Mutating an antibody Fv against a Collinsella DUF7674 protein

The most distinctive residue at this site is a helical glutamate that accepts hydrogen bonds from both VH and VL of the starting Fv. It sits on an acidic, mostly helical face of the target, a DUF7674 domain-containing protein from an unclassified Collinsella.

Target sequence: MTEHELNAILMDAFPELKEELTLYMEEDGDGMDTGCFLTHEDVLHPFIDQAFKDEDQQILKRVGAYVERLLNLNDEYAENVAIVGIVEWIALDRPPLASLIPFGPKAQAAISEYRAEGNAQ

Starting Fv: VH: DVQLKQSGSSLVQPSQSLSVTCTVSGFSLIIHSVHWVRQSPGKGLEWLGVIRLLGSTNYNAAFISRLSITKDNSKSQVFFKMNSLQARDTAIYYCARLNVYAPYGNALAYWGQGTSVTVSS VL: DIQVTQTPSSLSASLGGKVTITCKTSQDIHKFLAWYQHKPGKGPRLLIHYADTLAPGIPSRFSGSGSGRDYSFSISNLEPEDIATYYCLQNRSPYTFGGGTKLEIK

Predicted structure:
């Protein structure tokens, strides 16, 4: 899966971010080929943080669905962006937010494994 | 410290199976994929396969019929098994961790010490 | 699957000189290409990732460039420790190594 394809999925899932993503990608200089960890960390993460502060359950539900959508692609790059770029960031730095996002079964399994590892250590 | 420690060298008879255990420390298999690579005198470095974050695998098509990679996240272990070895499979086998962030981003940056495998008649 | 053609297969160069190795891919890999040094008895060492970015601790006499399907790697000011085999790796799954370039210093 290419950066272009994954960034297109991001824009489809969060249409309200299209303008901000476009500006970010123009400043980066690679357009739709911009690294997906950058687009997710610099644009999507602040959007999720704001949805948490605003108690916007509709956006948080869409975040859970988006993560599961990426995991269902069965693609290493998409899987790394979903788990490392989103789920880990939420599970480590945002415990109250993690409890509010209705993650799908694949993400729930990863979170459960991560918490079990932390407790054993 | 990120470390990948492999089980020791093996002398294998033709048609037998190879099993190598890669035990990792300093990182979590929940958020890092592990790849397998071999070095043979005739072909140099060859990529063999990957076990991804959620336990799905991708294999080099030339090996897919005789290769199995599994893991146990709670033990920090990745298990490599290859069946039906022949003389051409004599090589040093490595496990390696994929990095997805700078400064090593999107590359196999950390490697095991290698497991020397000799297939003899 | 993505084919990778690495050239040349061997090189001979003088100390203090410069060498260049190329890798060509059958598809656009969007700079998902890394360069490795491999010496007998040691594991592969990452030199460059994302086509042009030095890994930590790698001297600036190593360099990479390229995009699309065409990638280059150079070593300037050759030193005796640079005797090794060099590989590119395209890392859009499934991954593919180049055939390698054996560097000798005369």
């Amino acid at each position: 899966m290419t950066e272009h394809e994954l960034n297109a999925i991001l824009m489809d899932a969060f249409p309200e971010l299209k303008e901000e993503l476009t500006l970010y990608m123009e400043e980066d200089g690679d357009g739709m080929d911009t690294g997906c960890f950058l687009t997710h960390e610099d644009v999507l993460h602040p959007f999720i943080d704001q949805a948490f502060k605003d108690e916007d359950q509709q956006i948080l539900k869409r975040v859970g669905a988006y993560v599961e959508r990426l995991l269902n692609l069965n693609d290493e790059y998409a899987e790394n962006v979903a788990i490392v770029g989103i789920v880990e960031w939420i599970a480590l730095d945002r415990p109250p937010l993690a409890s509010l996002i209705p993650f799908g079964p694949k993400a729930q399994a990863a979170i459960s494994e991560y918490r079990a590892e932390g407790n054993a250590q | 410290d990120v470390q990948l420690k492999q089980s020791g060298s093996s002398l294998v008879q033709p048609s037998q199976s190879l099993s190598v255990t890669c035990t990792v420390s300093g990182f979590s298999l929940i958020i890092h994929s592990v790849h397998w690579v071999r070095q043979s005198p005739g072909k140099g470095l060859e990529w063999l396969g990957v076990i991804r974050l959620l336990g799905s695998t991708n294999y080099n098509a030339a090996f897919i019929s005789r290769l199995s990679i599994t893991k146990d996240n709670s033990k920090s272990q990745v298990f490599f098994k290859m069946n039906s070895l022949q003389a051409r499979d004599t090589a040093i086998y490595y496990c390696a961790r994929l990095n997805v962030y700078a400064p090593y981003g999107n590359a196999l940056a950390y490697w095991g010490q290698g497991t020397s495998v000799t297939v003899s008649s | 699957d993505i084919q990778v053609t690495q050239t040349p297969s061997s090189l001979s160069a003088s100390l203090g000189g410069k060498v260049t190795i190329t890798c060509k891919t059958s598809q656009d890999i969007h700079k998902f290409l890394a360069w490795y040094q491999h010496k007998p008895g040691k594991g592969p060492r990452l030199l460059i990732h994302y086509a042009d970015t030095l890994a930590p601790g790698i001297p600036s006499r190593f360099s990479g460039s390229g995009s699309g399907r065409d990638y280059s790697f150079s070593i300037s000011n050759l030193e005796p420790e640079d005797i090794a085999t060099y590989y590119c790796l395209q890392n859009r799954s499934p991954y593919t190594f180049g055939g390698g370039t054996k560097l000798e210093i005369k």

That glutamate is E76. Antibody residues always carry VH or VL here, and unprefixed residues are the target's. Numbering runs sequentially along each chain, with no antibody scheme applied. All structures and binding changes are computed predictions, not measurements. Each variant is compared with the parent sequence, meaning the best design so far.

The VH V50G/L53T variant's predicted affinity sinks far below the parent's. Both positions are in CDR-H2, where VH V50 only grazes E76, while VH L53 lies against E79 and I83 and makes a backbone hydrogen bond to E79. The variant cannot be placed reliably on the target. Lost hydrophobic surface or a loop loosened by glycine could be responsible.

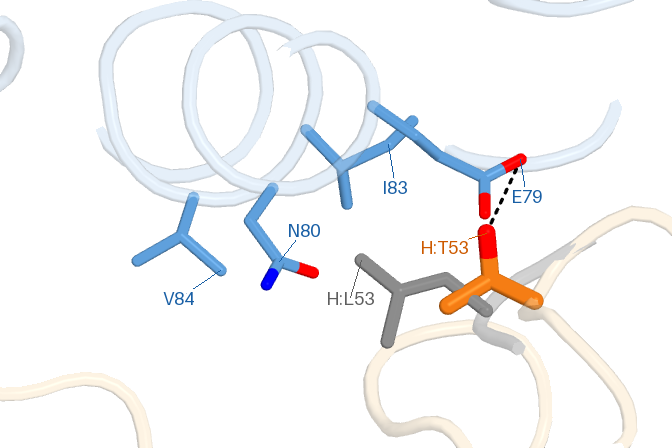
VH L53T beside E79, N80, I83 and V84, with the old side chain gray, the new one orange and target residues blue. Throughout, dashed lines are the polar contacts of just the one model drawn; the description keeps to bonds found in a majority of the models.

With VH R52V/VL Y95F, modelled target engagement is comparable to the parent's, and the parent stays. In CDR-H2, valine gives up the arginine's hydrogen bond to N74 and salt bridge to E79 but still touches E76 and E79. In CDR-L3, phenylalanine lacks the hydroxyl that bonded to E76. Those polar contacts look dispensable here.

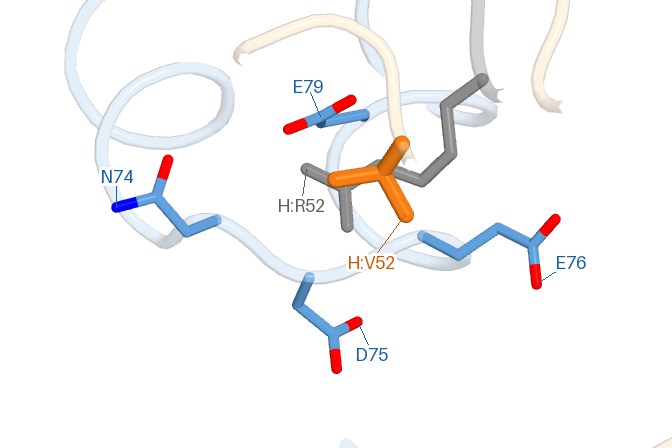
VH R52V with N74, D75, E76 and E79.

Set against the parent, VH I30T/G105E is predicted to bind about equally and is not kept. VH I30 in CDR-H1 rests on E113, Y114 and E117, whereas threonine meets A109 and E113 in a shifted pose. VH 105 in CDR-H3 makes no lasting contact either way. Nearby VH S28 gains a hydrogen bond to E113, suggesting that this edge can rearrange.

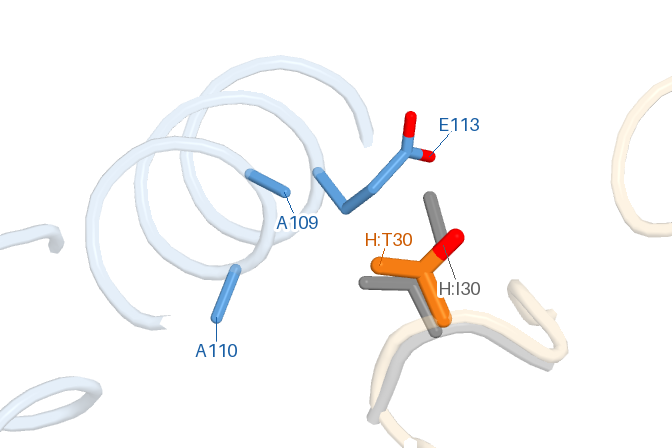
VH I30T near A109, A110 and E113, with the old binder overlaid on the new pose.

The VH Y101L/VL F32R variant's predicted affinity rises above the parent's, so it becomes the parent sequence. In CDR-H3, leucine stays on F37 but loses the tyrosine's hydrogen bond to E41. In CDR-L1, arginine keeps the phenylalanine's contact with Y77 and takes over from VL R92 a salt bridge to E3 and a hydrogen bond to the M1 backbone. A cation plausibly suits that acidic spot, though neither mutation is tested alone.

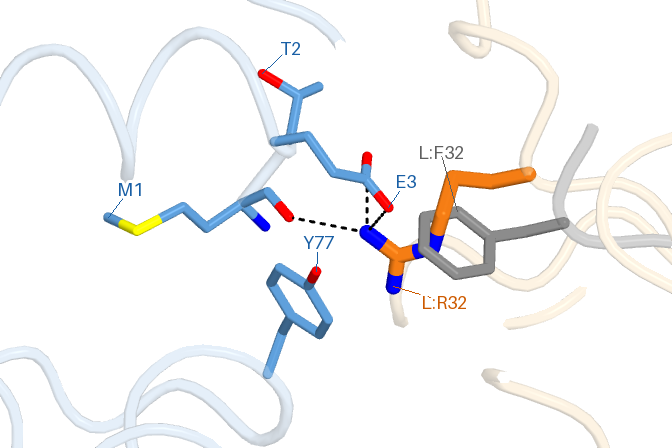
VL F32R with M1, T2, E3 and Y77.

For VH L54I/VL Y50A, computed engagement is greatly reduced, and the pair is dropped. VH L54 in CDR-H2 nestles among L71, E79, K106 and A110. Isoleucine reaches only E79, and neighbouring VH L53 loses its backbone hydrogen bond. VL Y50 in CDR-L2 merely brushes E3, and alanine makes no stable contact. I suspect that branching close to the backbone fits poorly at VH 54, but the VL mutation may contribute.

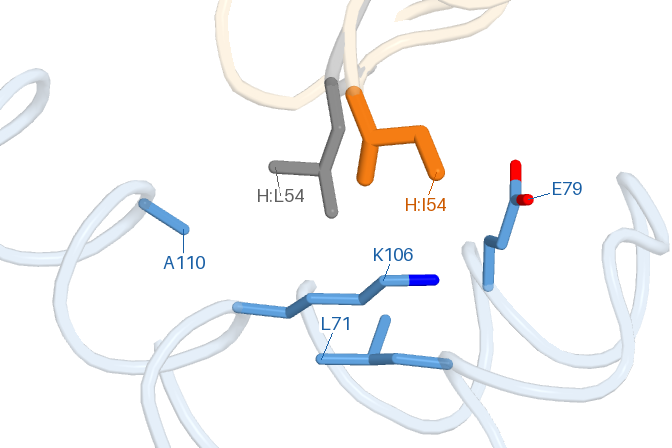
VH L54I among L71, E79, K106 and A110.

Compared with the parent, VH R52H/VL R32Q is predicted to bind far worse and is discarded. It removes the arginines that pair with E79 and E3, and no dependable binding mode emerges. Both replacements are shorter and largely neutral, so losing positive charge against an acidic surface is a reasonable guess, although valine is tolerated at VH 52 earlier.

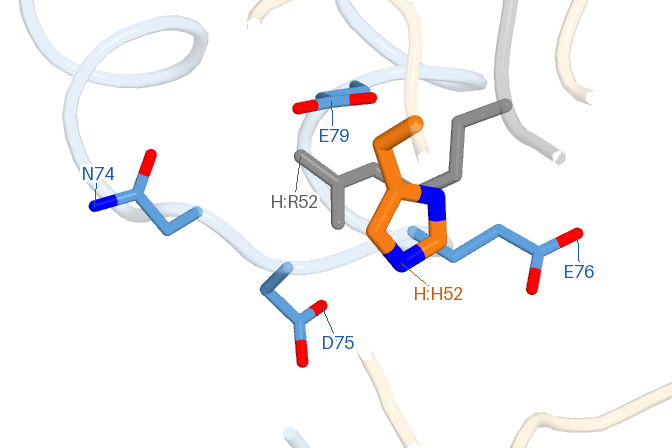
VH R52H with N74, D75, E76 and E79.

The VH L54A/VL R92I variant's expected affinity falls far below that of the parent, which stands. Alanine is too small to span the leucine's space between L71 and K106, and isoleucine replaces a CDR-L3 arginine resting on T2, near acidic E3. The variant's placement is uncertain, so lost packing and charge are only likely causes.

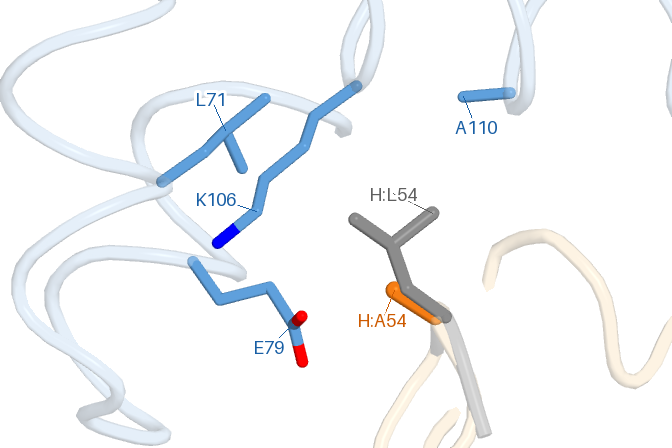
VH L54A overlaid on the parent's pose, with L71, E79, K106 and A110.

VH I30R/N106F leaves modelled engagement about where it is and is not carried forward. The arginine forms salt bridges with E113 and E117, but the isoleucine's Y114 contact goes, as does the VH S28 hydrogen bond to E117. In CDR-H3, phenylalanine keeps the asparagine's Y77 contact and adds E76. Exposed salt bridges often barely repay the cost of shedding water, which may apply here.

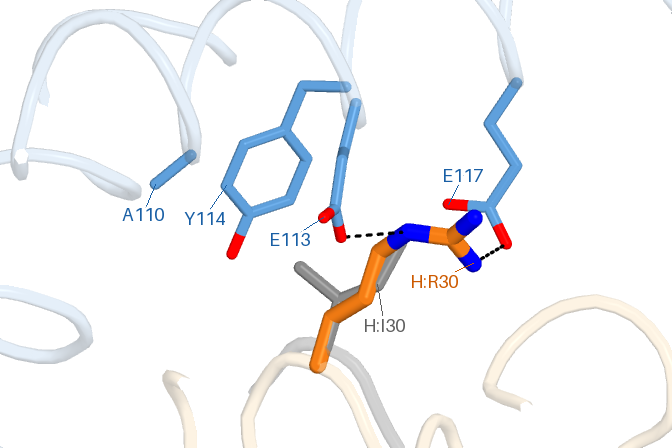
VH I30R with A110, E113, Y114 and E117.

VH R52Y/L98H is judged far worse than the parent in predicted binding and is set aside. In the parent, VH R52 engages N74, E76 and E79, and VH L98 in CDR-H3 leans on E76. The variant has no trustworthy pose, but rigid rings at these positions might crowd E76.

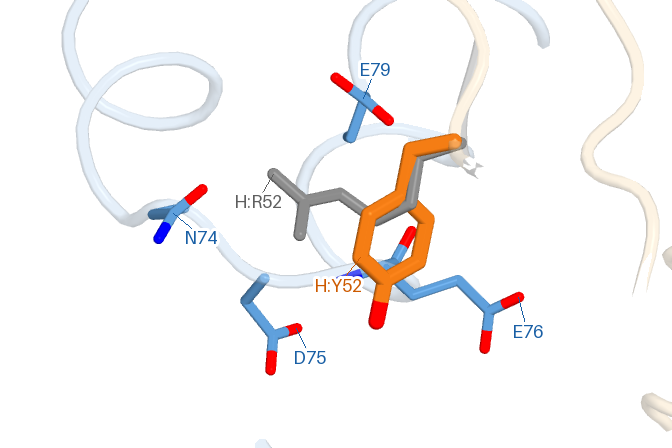
VH R52Y overlaid on the parent's pose, with N74, D75, E76 and E79.

The VH I31Q/L54V variant's predicted affinity drops steeply, leaving the parent in place. Glutamine puts a polar group where VH I31 of CDR-H1 touches V84 and E88, and valine shortens the leucine that reaches L71. The new contacts cannot be read with confidence, though valine shares isoleucine's early branching and may fit VH 54 just as badly.

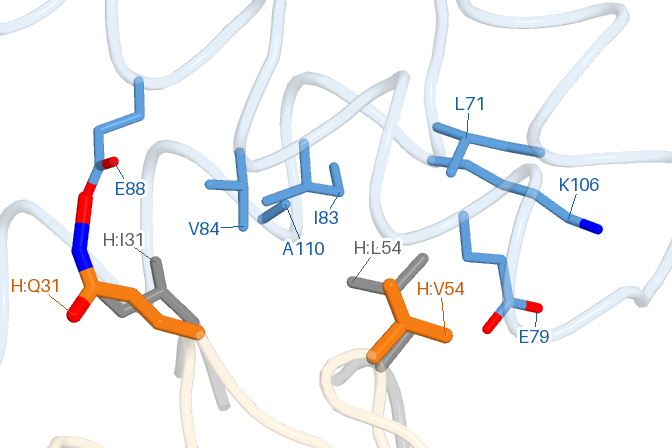
VH I31Q/L54V with L71, E79, I83, V84, E88, K106 and A110.

With VH H35F/VL R32K, computed engagement is sharply reduced, so neither mutation is kept. Phenylalanine cannot supply the hydrogen bond from VH H35 in CDR-H1 to E76. Lysine keeps the charge but may not reproduce the arginine's hold on M1, E3 and Y77. Without a reliable pose, either explanation stays open.

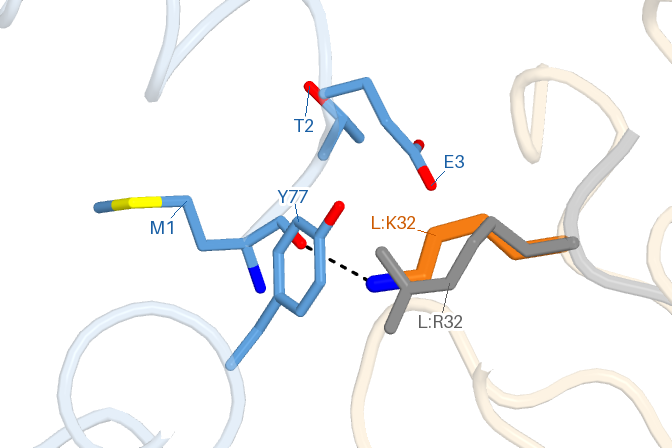
VL R32K with M1, T2, E3 and Y77.

Weighed against the parent, VH L101S/VL Y95F has roughly equivalent predicted binding, and the parent is retained. Serine lets go of F37, and phenylalanine again forfeits the hydrogen bond to E76, while VL R32 picks up T2. Neither lost contact seems essential.

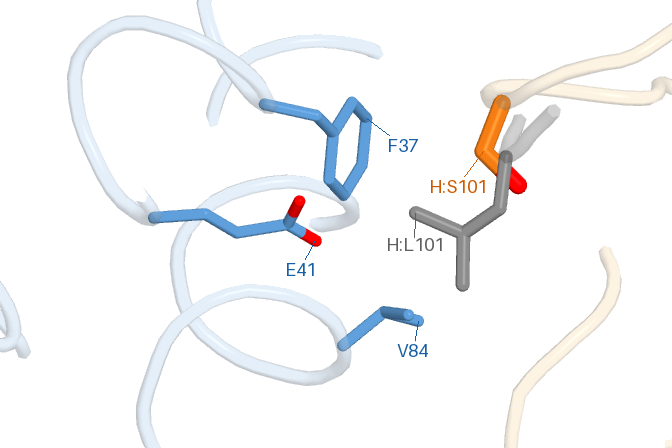
VH L101S with F37, E41 and V84.

The VH L101E/N106I variant's expected affinity stays about level, so the parent is unchanged. Glutamate touches F37 as leucine does, and isoleucine touches Y77 as asparagine does. VH 101 apparently accepts even a negative charge.

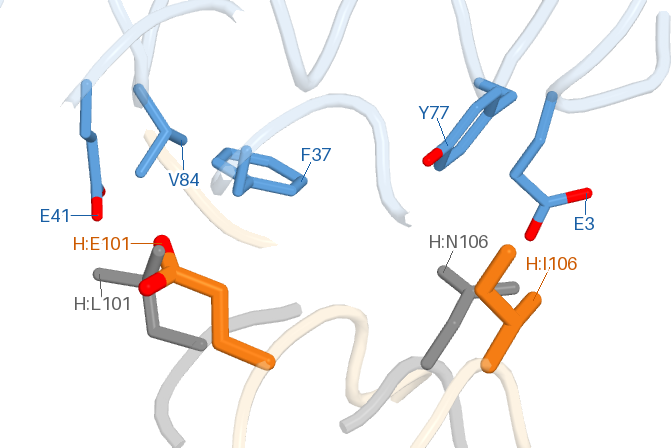
VH L101E/N106I with E3, F37, E41, Y77 and V84.

For VH A102V/N106Y, modelled engagement is greatly improved, and both CDR-H3 mutations are kept. Where asparagine touches only Y77, tyrosine also lies against F37 and hydrogen bonds to N80. Around E76, VL S93 and VL Y95 gain packing while VH S33 and VH L98 lose their contacts. Phenylalanine and isoleucine at VH 106 appear in level variants, which points to the hydroxyl. VH 102 has no persistent target contact before or after, but valine could help by shaping the loop.

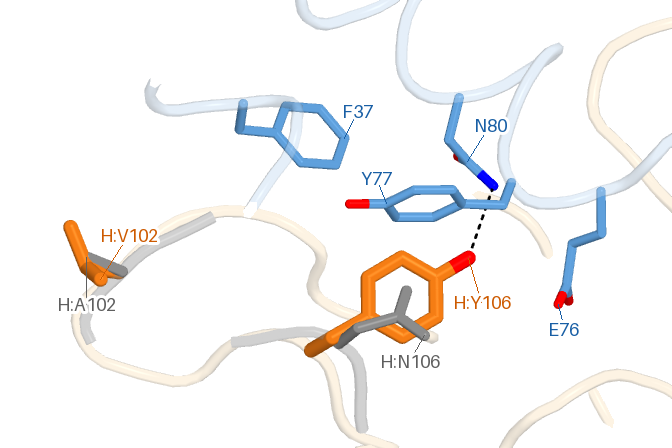
VH A102V/N106Y with F37, E76, Y77 and N80.

The best design overall is the starting Fv plus VH Y101L/A102V/N106Y and VL F32R. It is predicted to bind far better than the start, with a confidently modelled interface.

Final Fv: VH: DVQLKQSGSSLVQPSQSLSVTCTVSGFSLIIHSVHWVRQSPGKGLEWLGVIRLLGSTNYNAAFISRLSITKDNSKSQVFFKMNSLQARDTAIYYCARLNVLVPYGYALAYWGQGTSVTVSS VL: DIQVTQTPSSLSASLGGKVTITCKTSQDIHKRLAWYQHKPGKGPRLLIHYADTLAPGIPSRFSGSGSGRDYSFSISNLEPEDIATYYCLQNRSPYTFGGGTKLEIK

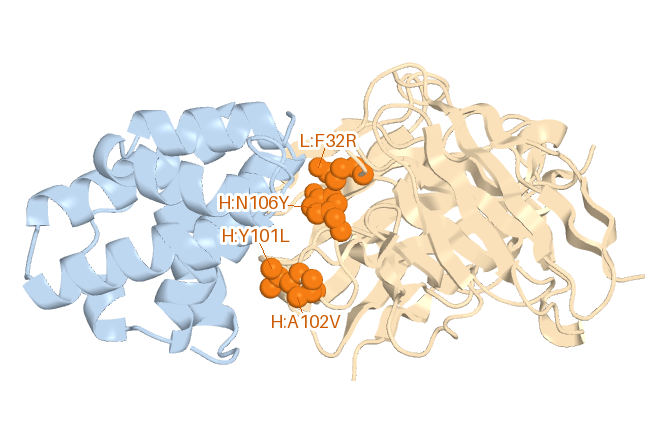
The whole final complex, with the target pale blue, the binder pale orange and side chains that differ from the start as orange spheres.

Since every mutation comes paired with another, the preferences at single positions are inferences. The predictions favor leucine at VH 53 and VH 54 against I83, E79 and L71, a hydrogen-bonding histidine at VH 35 facing E76, arginine at VL 32 beside E3, and tyrosine at VH 106 reaching F37, Y77 and N80. Hydrophobic VH I31 and the unvaried VH V100 fill out the contact surface. VH 30 and VH 101 are permissive, and VL 95 can spare its hydroxyl. The changes to avoid, on these predictions, are shorter or beta-branched residues at VH 53 and VH 54, rings at VH 52 even though valine can replace its arginine, and removing the VH 52 and VL 32 arginines together.